# Tuning a nanobody against the thioesterase THEM4

The target is acyl-coenzyme A thioesterase THEM4 from Lachnospiraceae.

Target sequence: MTEKVQFKHCFVCGPENPIGLHVPIEEGDKKAWCRWTAGEDFAGYTNVLHGGIMASIMDDLMAHATYSLGIEVVTAHLEMDYKSPAYIGDELDCEAHVTDVGKGRSMRLEGTIYCGDRLVVQARSVMVIVAHFGEDKK

Starting nanobody, numbered sequentially along the chain: QVQLQESGGGLVQPGGSLRLSCAASGSSIRFYRMGWYRQAPGKQRELVAAISSAGMITYADSVKGRFTISRDNAKNTVYLQMNSLKPEDTAVYYCTATLFGSERRYWGQGTQVTVSS

The predicted pose of the binder on its target:
Amino acid sequence: MTEKVQFKHCFVCGPENPIGLHVPIEEGDKKAWCRWTAGEDFAGYTNVLHGGIMASIMDDLMAHATYSLGIEVVTAHLEMDYKSPAYIGDELDCEAHVTDVGKGRSMRLEGTIYCGDRLVVQARSVMVIVAHFGEDKK
Amino acid sequence: QVQLQESGGGLVQPGGSLRLSCAASGSSIRFYRMGWYRQAPGKQRELVAAISSAGMITYADSVKGRFTISRDNAKNTVYLQMNSLKPEDTAVYYCTATLFGSERRYWGQGTQVTVSS
Repeated sequence: MTEKVQFKHCFVCGPENPIGLHVPIEEGDKKAWCRWTAGEDFAGYTNVLHGGIMASIMDDLMAHATYSLGIEVVTAHLEMDYKSPAYIGDELDCEAHVTDVGKGRSMRLEGTIYCGDRLVVQARSVMVIVAHFGEDKK
Repeated sequence: QVQLQESGGGLVQPGGSLRLSCAASGSSIRFYRMGWYRQAPGKQRELVAAISSAGMITYADSVKGRFTISRDNAKNTVYLQMNSLKPEDTAVYYCTATLFGSERRYWGQGTQVTVSS
């Protein structure tokens, strides 16, 4: 198994954050994805997953989608379109990919969240390169 | 914008197998969520299987363990391997495509699958 870039205390994917979501993020070439079940501790309204939790998952996922390029990024812009609610207990399929690598230090990404065949979120972002990390493909 | 053409349907005995293909044209399916729906006479159209652009897969409960969806982006084609077929699987099967970041869903013409002795 290839060692992933990880931030131990990340709220979304960090294995050492005691209040984190511990989302098991998978990475590919300029893409990232996860399957995550909405726990009741993350509710907004009764029985409804908080929209901010989905935004946090999407934000982290979009950063992970850039890691195959050997870079670290920060989010400059995140746009979330909530197409339908997610409910506590829903199994969410989340994915993101790089759509454009600009000439400067910025990149554009797109993402979605589905529950089964139901679209929950469409998302877009602009990420800014802040570092190039060393070789991590051993 | 994308056009979908299903093939591989036909008559098969219970317990048999079929492989459906969905050839896409007009656009690459690379960024499409692809799927199979079916409609039996007198019934509502229902999801059978879907596969995201990243390869995440969802099956209807009635077909889990018997059906396998796959995609080959290089051939612009989606497949549905159907094993252990039952008379209840008899339906017209439709290929679908939904472009990433769009609400528009495209449909093929459908292919008939009949499971009968």

All structures and effects on binding here are computed predictions, not measurements.

## Round 1: Ser53 and Phe100

Problem: The nanobody's Ser53 grazes target Lys31 and Glu95, while its Phe100 rests against target Glu95, His97, Glu110 and Gly111. What happens with glycine in place of Ser53 and histidine in place of Phe100?

Solution: Predicted affinity is lower, so the starting design remains the parent sequence. No reliable binding pose emerges. A looser CDR2 loop or a more polar CDR3 ring could be responsible.

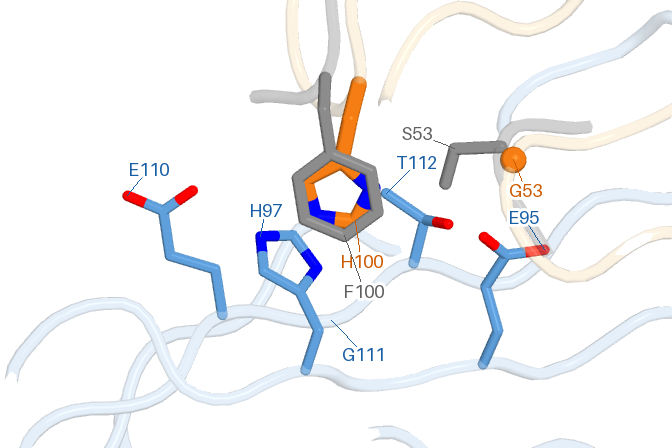
Glycine at 53 and histidine at 100 near target Glu95, His97 and Glu110, with old side chains gray, new ones orange and target residues blue. Throughout, dashed lines are the polar contacts of just the one model drawn; the description keeps to bonds found in a majority of the models.

## Round 2: Glu103

Problem: Glu103 in CDR3 forms a salt bridge with target Lys83. What does proline in place of Glu103 do?

Solution: Predicted affinity is essentially unchanged, and the change is not kept. Proline makes no lasting contact, while binder Phe100 trades target His97 for Ala123 and Arg124. The salt bridge seems dispensable, unless this repacking offsets its loss.

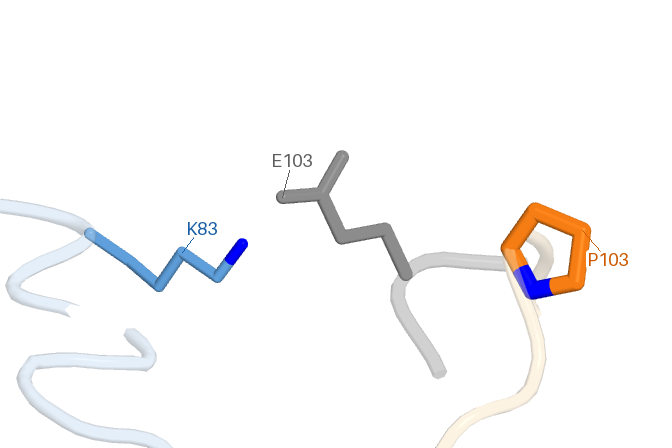
Proline in place of Glu103, with target Lys83.

## Round 3: Arg33 and Ser53

Problem: Arg33 in CDR1 lies against target Tyr114, hydrogen-bonds to the Gly116 backbone and forms a salt bridge with Asp117. Binder Ser53 skims target Lys31 and Glu95. How do methionine in place of Arg33 and lysine in place of Ser53 fare?

Solution: The pair gives far lower predicted affinity and no dependable pose. Methionine cannot make arginine's polar bonds, though the bulk of lysine may also contribute.

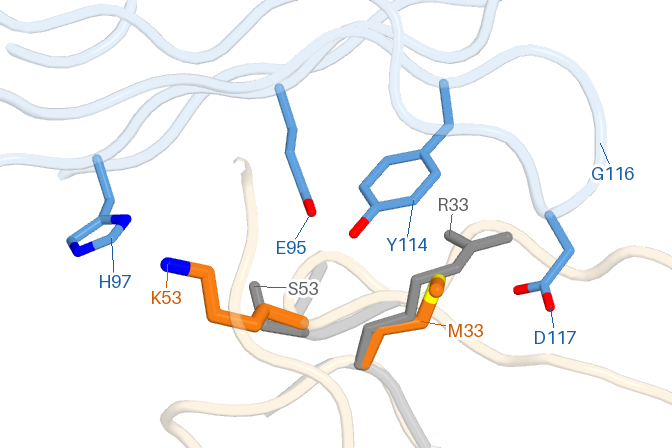
Methionine at 33 and lysine at 53, overlaid on the parent's pose near target Glu95, Tyr114 and Asp117.

## Round 4: Arg105

Problem: Arg105 in CDR3 also pairs its charge with target Asp117. What follows from histidine in place of Arg105?

Solution: Predicted affinity is much lower, and the nanobody cannot be placed with confidence. Shorter and mostly neutral, histidine probably cannot sustain the salt bridge.

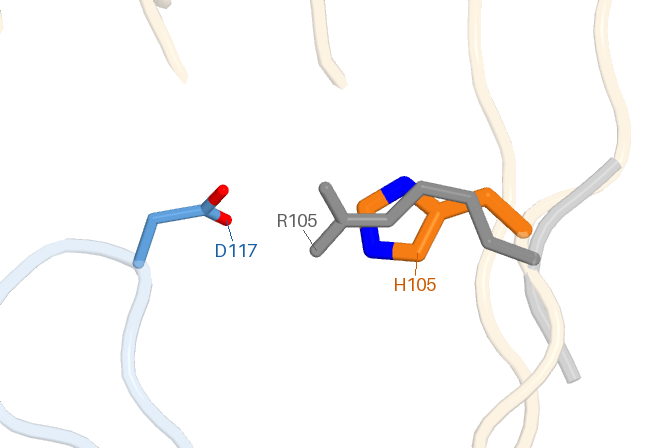
Histidine in place of Arg105, with target Asp117.

## Round 5: Gly101

Problem: The backbone of Gly101 in CDR3 hydrogen-bonds to target Gln122. What about threonine in place of Gly101?

Solution: This lowers predicted affinity and leaves the pose uncertain. Threonine branches right beside the backbone, which may strain the loop.

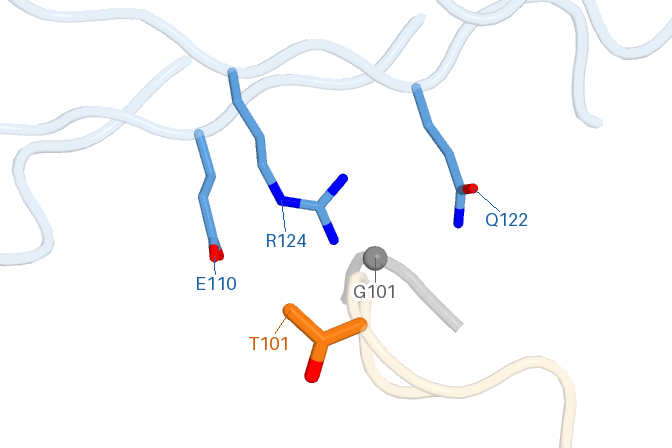
Threonine in place of Gly101, with target Glu110, Gln122 and Arg124.

## Round 6: Arg33 and Ala54

Problem: Binder Arg33 engages target Tyr114, Gly116 and Asp117. Ala54 in CDR2 touches target Trp33 and Glu95, bonding to the latter through its backbone. What comes of lysine in place of Arg33 and arginine in place of Ala54?

Solution: Predicted affinity is far lower, without a trustworthy pose. Lysine keeps the charge but lacks arginine's flat, hydrogen-bonding tip, and arginine may crowd position 54. The two effects cannot be separated.

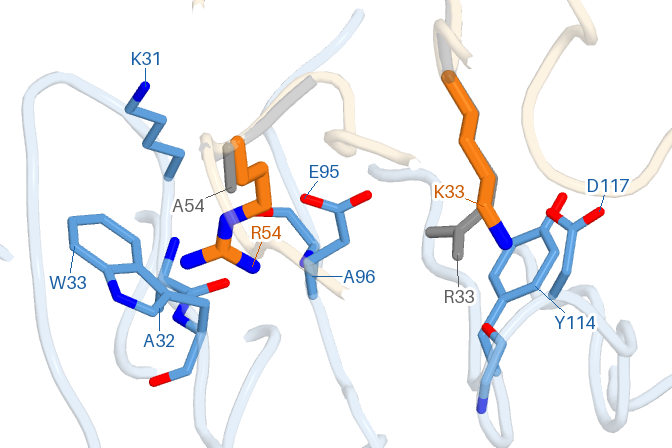
Lysine at 33 and arginine at 54, overlaid on the parent's pose near target Trp33, Glu95, Tyr114 and Asp117.

## Round 7: Arg33

Problem: How does tryptophan in place of Arg33 alone affect the nanobody's contact with target Tyr114, Gly116 and Asp117?

Solution: The result is much lower predicted affinity and no settled pose. Tryptophan offers a flat surface but no charge, suggesting that packing alone does not satisfy this patch.

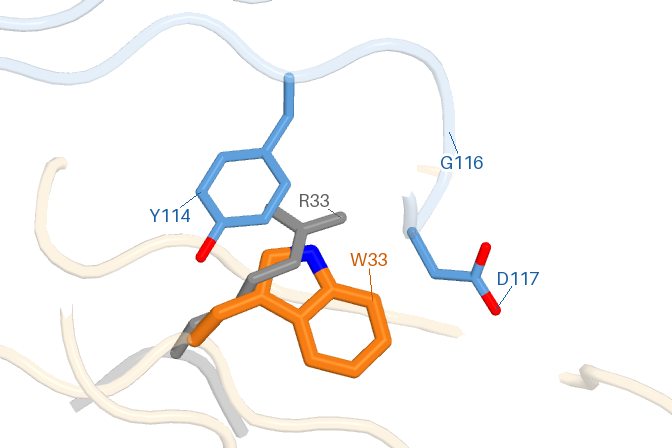
Tryptophan in place of Arg33, with target Tyr114, Gly116 and Asp117.

## Round 8: Met56

Problem: Met56 in CDR2 lies across the target's strands at Trp33, Asp93, Cys94 and Glu95. What does arginine in place of Met56 bring?

Solution: Predicted affinity ends up far lower, and the pose is unresolved. Despite the nearby acids, this spot appears to prefer nonpolar packing to a charged group.

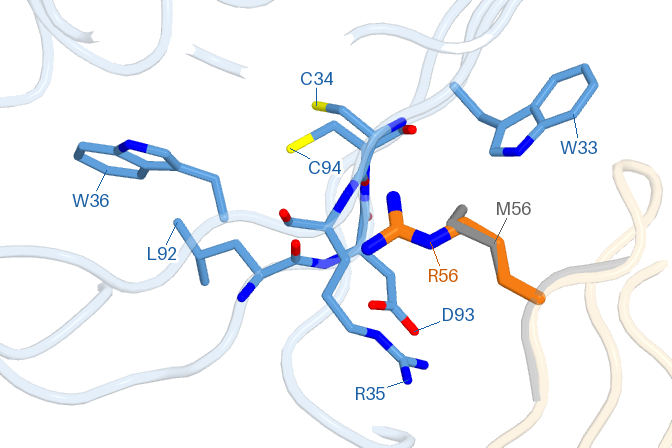
Arginine in place of Met56, overlaid on the parent's pose near target Trp33, Arg35 and Asp93.

## Round 9: Arg105

Problem: Binder Arg105 makes a salt bridge to target Asp117. What is the effect of tyrosine in place of Arg105?

Solution: Much lower predicted affinity follows, with no convincing pose. Like histidine, tyrosine probably lacks the positive charge this contact needs.

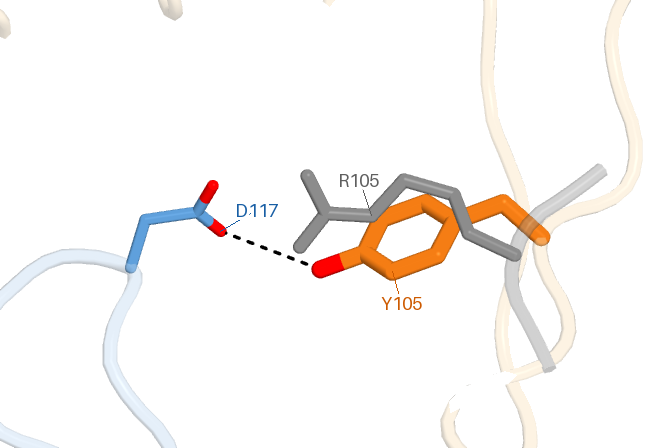
Tyrosine in place of Arg105, with target Asp117.

## Round 10: Thr58

Problem: Thr58 in CDR2 sits against Gly116 in a target loop. How does valine in place of Thr58 compare?

Solution: Predicted affinity is higher, and Val58 joins the parent sequence. It keeps the Gly116 contact, and binder Met56 now touches target Cys34. Valine has threonine's shape with a methyl for the hydroxyl, which may suit a spot used for packing.

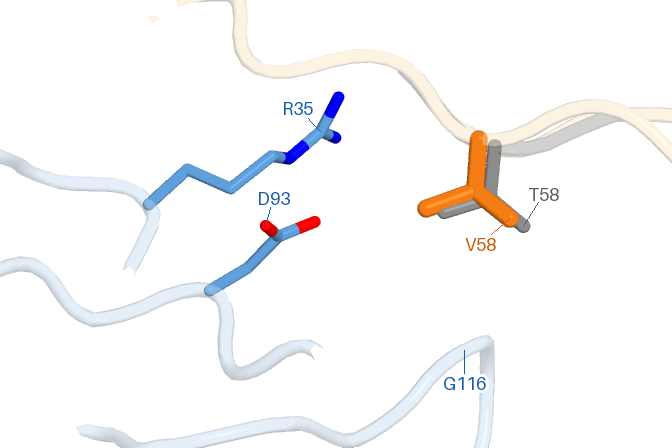
Valine in place of Thr58, with target Arg35, Asp93 and Gly116.

## Round 11: Met56

Problem: Binder Met56 now covers target Trp33, Cys34, Arg35 and Asp93. What happens with isoleucine in place of Met56?

Solution: Predicted affinity is far lower, and no clear pose is found. Both side chains are nonpolar, so methionine's length and flexibility probably matter too.

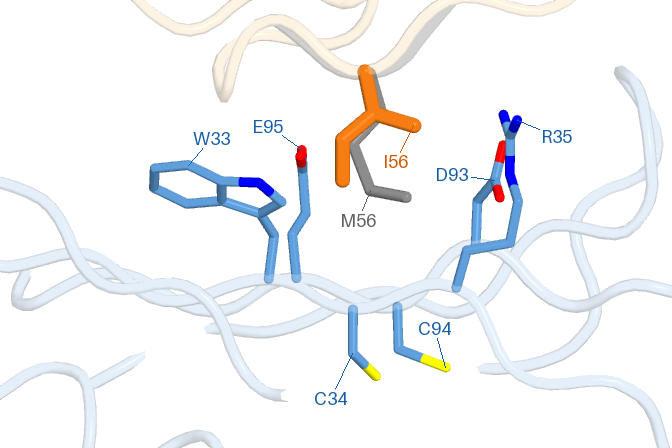
Isoleucine in place of Met56, overlaid on the parent's pose near target Trp33, Cys34, Arg35 and Asp93.

## Round 12: Gly101

Problem: Binder Gly101 offers a backbone hydrogen bond to target Gln122. What about methionine in place of Gly101?

Solution: This gives far higher predicted affinity, and Met101 is carried forward. The backbone bond survives, and the new side chain settles against target Glu110, Gln122 and Arg124. Longer than threonine and unbranched, methionine plausibly reaches their carbon stems without straining the loop.

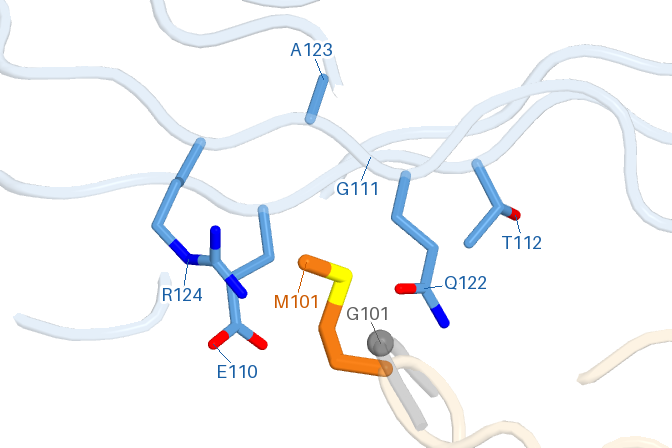
Methionine in place of Gly101, with target Glu110, Gln122 and Arg124.

## Round 13: Phe100

Problem: Binder Phe100 spans target Glu95, His97, Glu110, Gly111 and Thr112. How does leucine in place of Phe100 fare?

Solution: Predicted affinity is lower. Leucine retains target His97, Glu110 and Thr112 but misses Glu95 and Gly111, and binder Ser53 loses a hydrogen bond it makes to Glu95 in the parent. The broad ring likely covers these strands better.

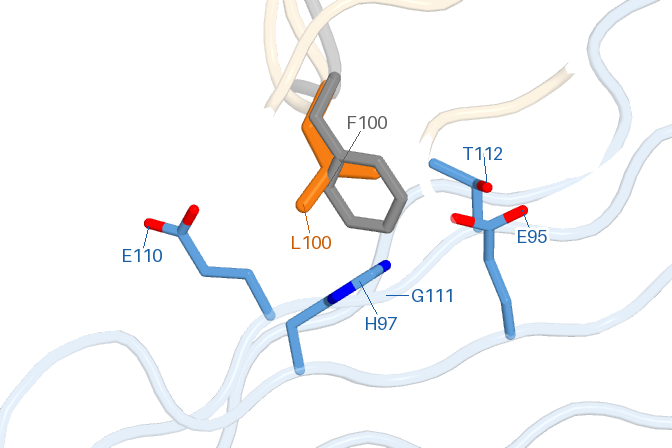
Leucine in place of Phe100, with target Glu95, His97, Glu110 and Thr112.

## Round 14: Met56

Problem: With Met101 present, binder Met56 contacts target Trp33, Asp93, Cys94 and Glu95. What does isoleucine in place of Met56 do in this setting?

Solution: It lowers predicted affinity, though less sharply than before. Isoleucine reaches only target Trp33 and Asp93, supporting the idea that it is too short for this patch.

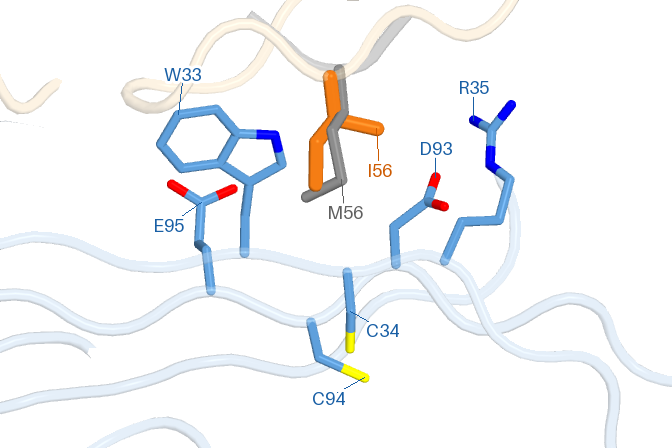
Isoleucine in place of Met56, with target Trp33, Asp93, Cys94 and Glu95.

## Round 15: Ser52

Problem: Ser52 in CDR2 hydrogen-bonds to target Glu95. What follows from threonine in place of Ser52?

Solution: Predicted affinity comes out lower. The hydrogen bond persists, so the contacts do not explain the drop.

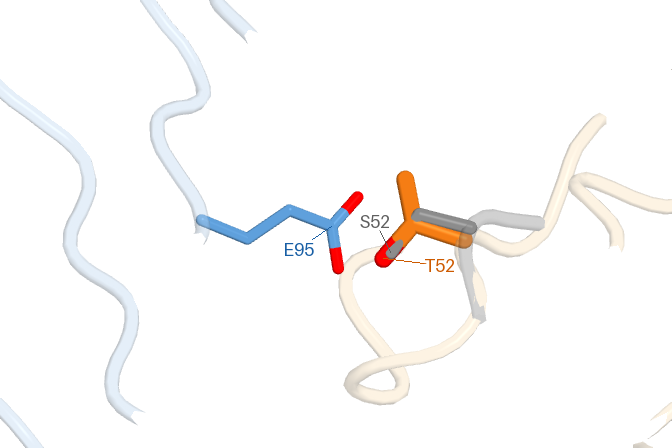
Threonine in place of Ser52, with target Glu95.

## Round 16: Phe31 and Thr98

Problem: Phe31 in CDR1 leans on target His97, and Thr98 in CDR3 just brushes target Tyr114. What comes of leucine in place of Phe31 and valine in place of Thr98?

Solution: Together they give higher predicted affinity, and both enter the parent sequence. Leucine only grazes His97, and valine's touch on Tyr114 stays faint. These contacts do not account for the gain, and neither change can be credited alone.

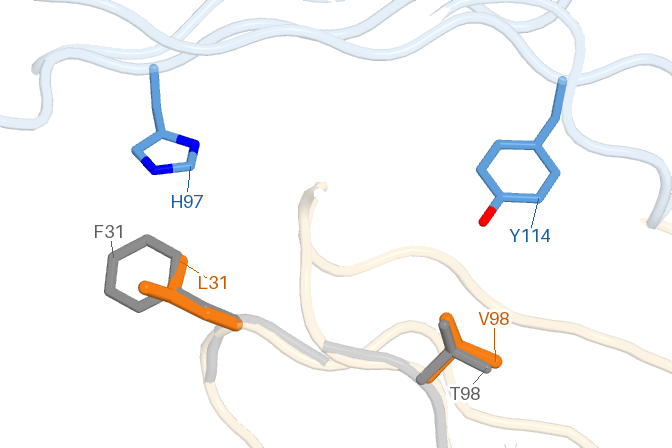
Leucine at 31 and valine at 98, with target His97 and Tyr114.

## Round 17: Ala54

Problem: Binder Ala54 nestles against target Trp33 and Glu95, with a backbone hydrogen bond to Glu95. How does histidine in place of Ala54 compare?

Solution: Predicted affinity is lower, so alanine stays. Histidine touches target Lys31, Glu95 and His97 and bonds to Glu95, but leaves Trp33. Binder Ser53, Met56 and Glu103 also lose contacts with target Glu95, Cys94 and Leu119, respectively. The larger ring may nudge the nanobody out of position.

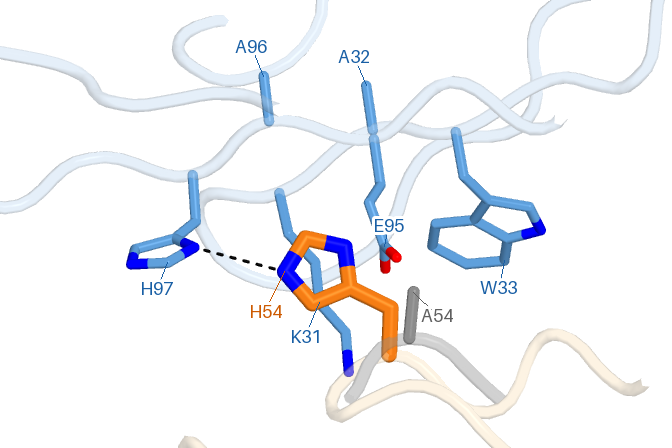
Histidine in place of Ala54, with target Lys31, Trp33, Glu95 and His97.

## What this target wants

The best design carries Leu31, Val58, Val98 and Met101. Its predicted affinity is far higher than the starting nanobody's, and its interface is modelled with confidence.

Final sequence: QVQLQESGGGLVQPGGSLRLSCAASGSSIRLYRMGWYRQAPGKQRELVAAISSAGMIVYADSVKGRFTISRDNAKNTVYLQMNSLKPEDTAVYYCTAVLFMSERRYWGQGTQVTVSS

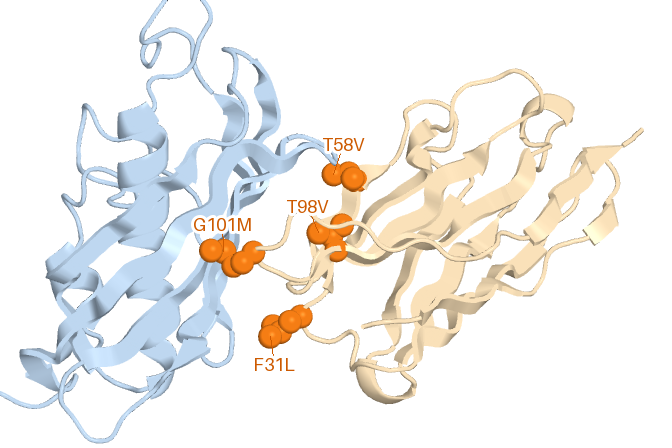
The final complex, with the target pale blue, the nanobody pale orange and the changed side chains as orange spheres.

The predictions favor arginines at binder positions 33 and 105, both paired with target Asp117, which the framework's Tyr37 and Leu47 also contact. Nearby, nonpolar Val58 suits target Gly116.

On the target's strands, they favor broad or flexible nonpolar side chains: binder Met56 over target Trp33 and Cys94, Phe100 over target His97 and Glu110, and Met101 against target Gln122 and Arg124. Around target Glu95, the binder's small Ser52, Ser53 and Ala54 supply hydrogen bonds.

The same predictions argue against replacing either arginine, adding bulk at 52 or 54, giving up the ring at 100, or putting charge at 56. Branching beside the backbone looks unfavorable at 56 and 101, whereas position 103 appears able to do without its salt bridge.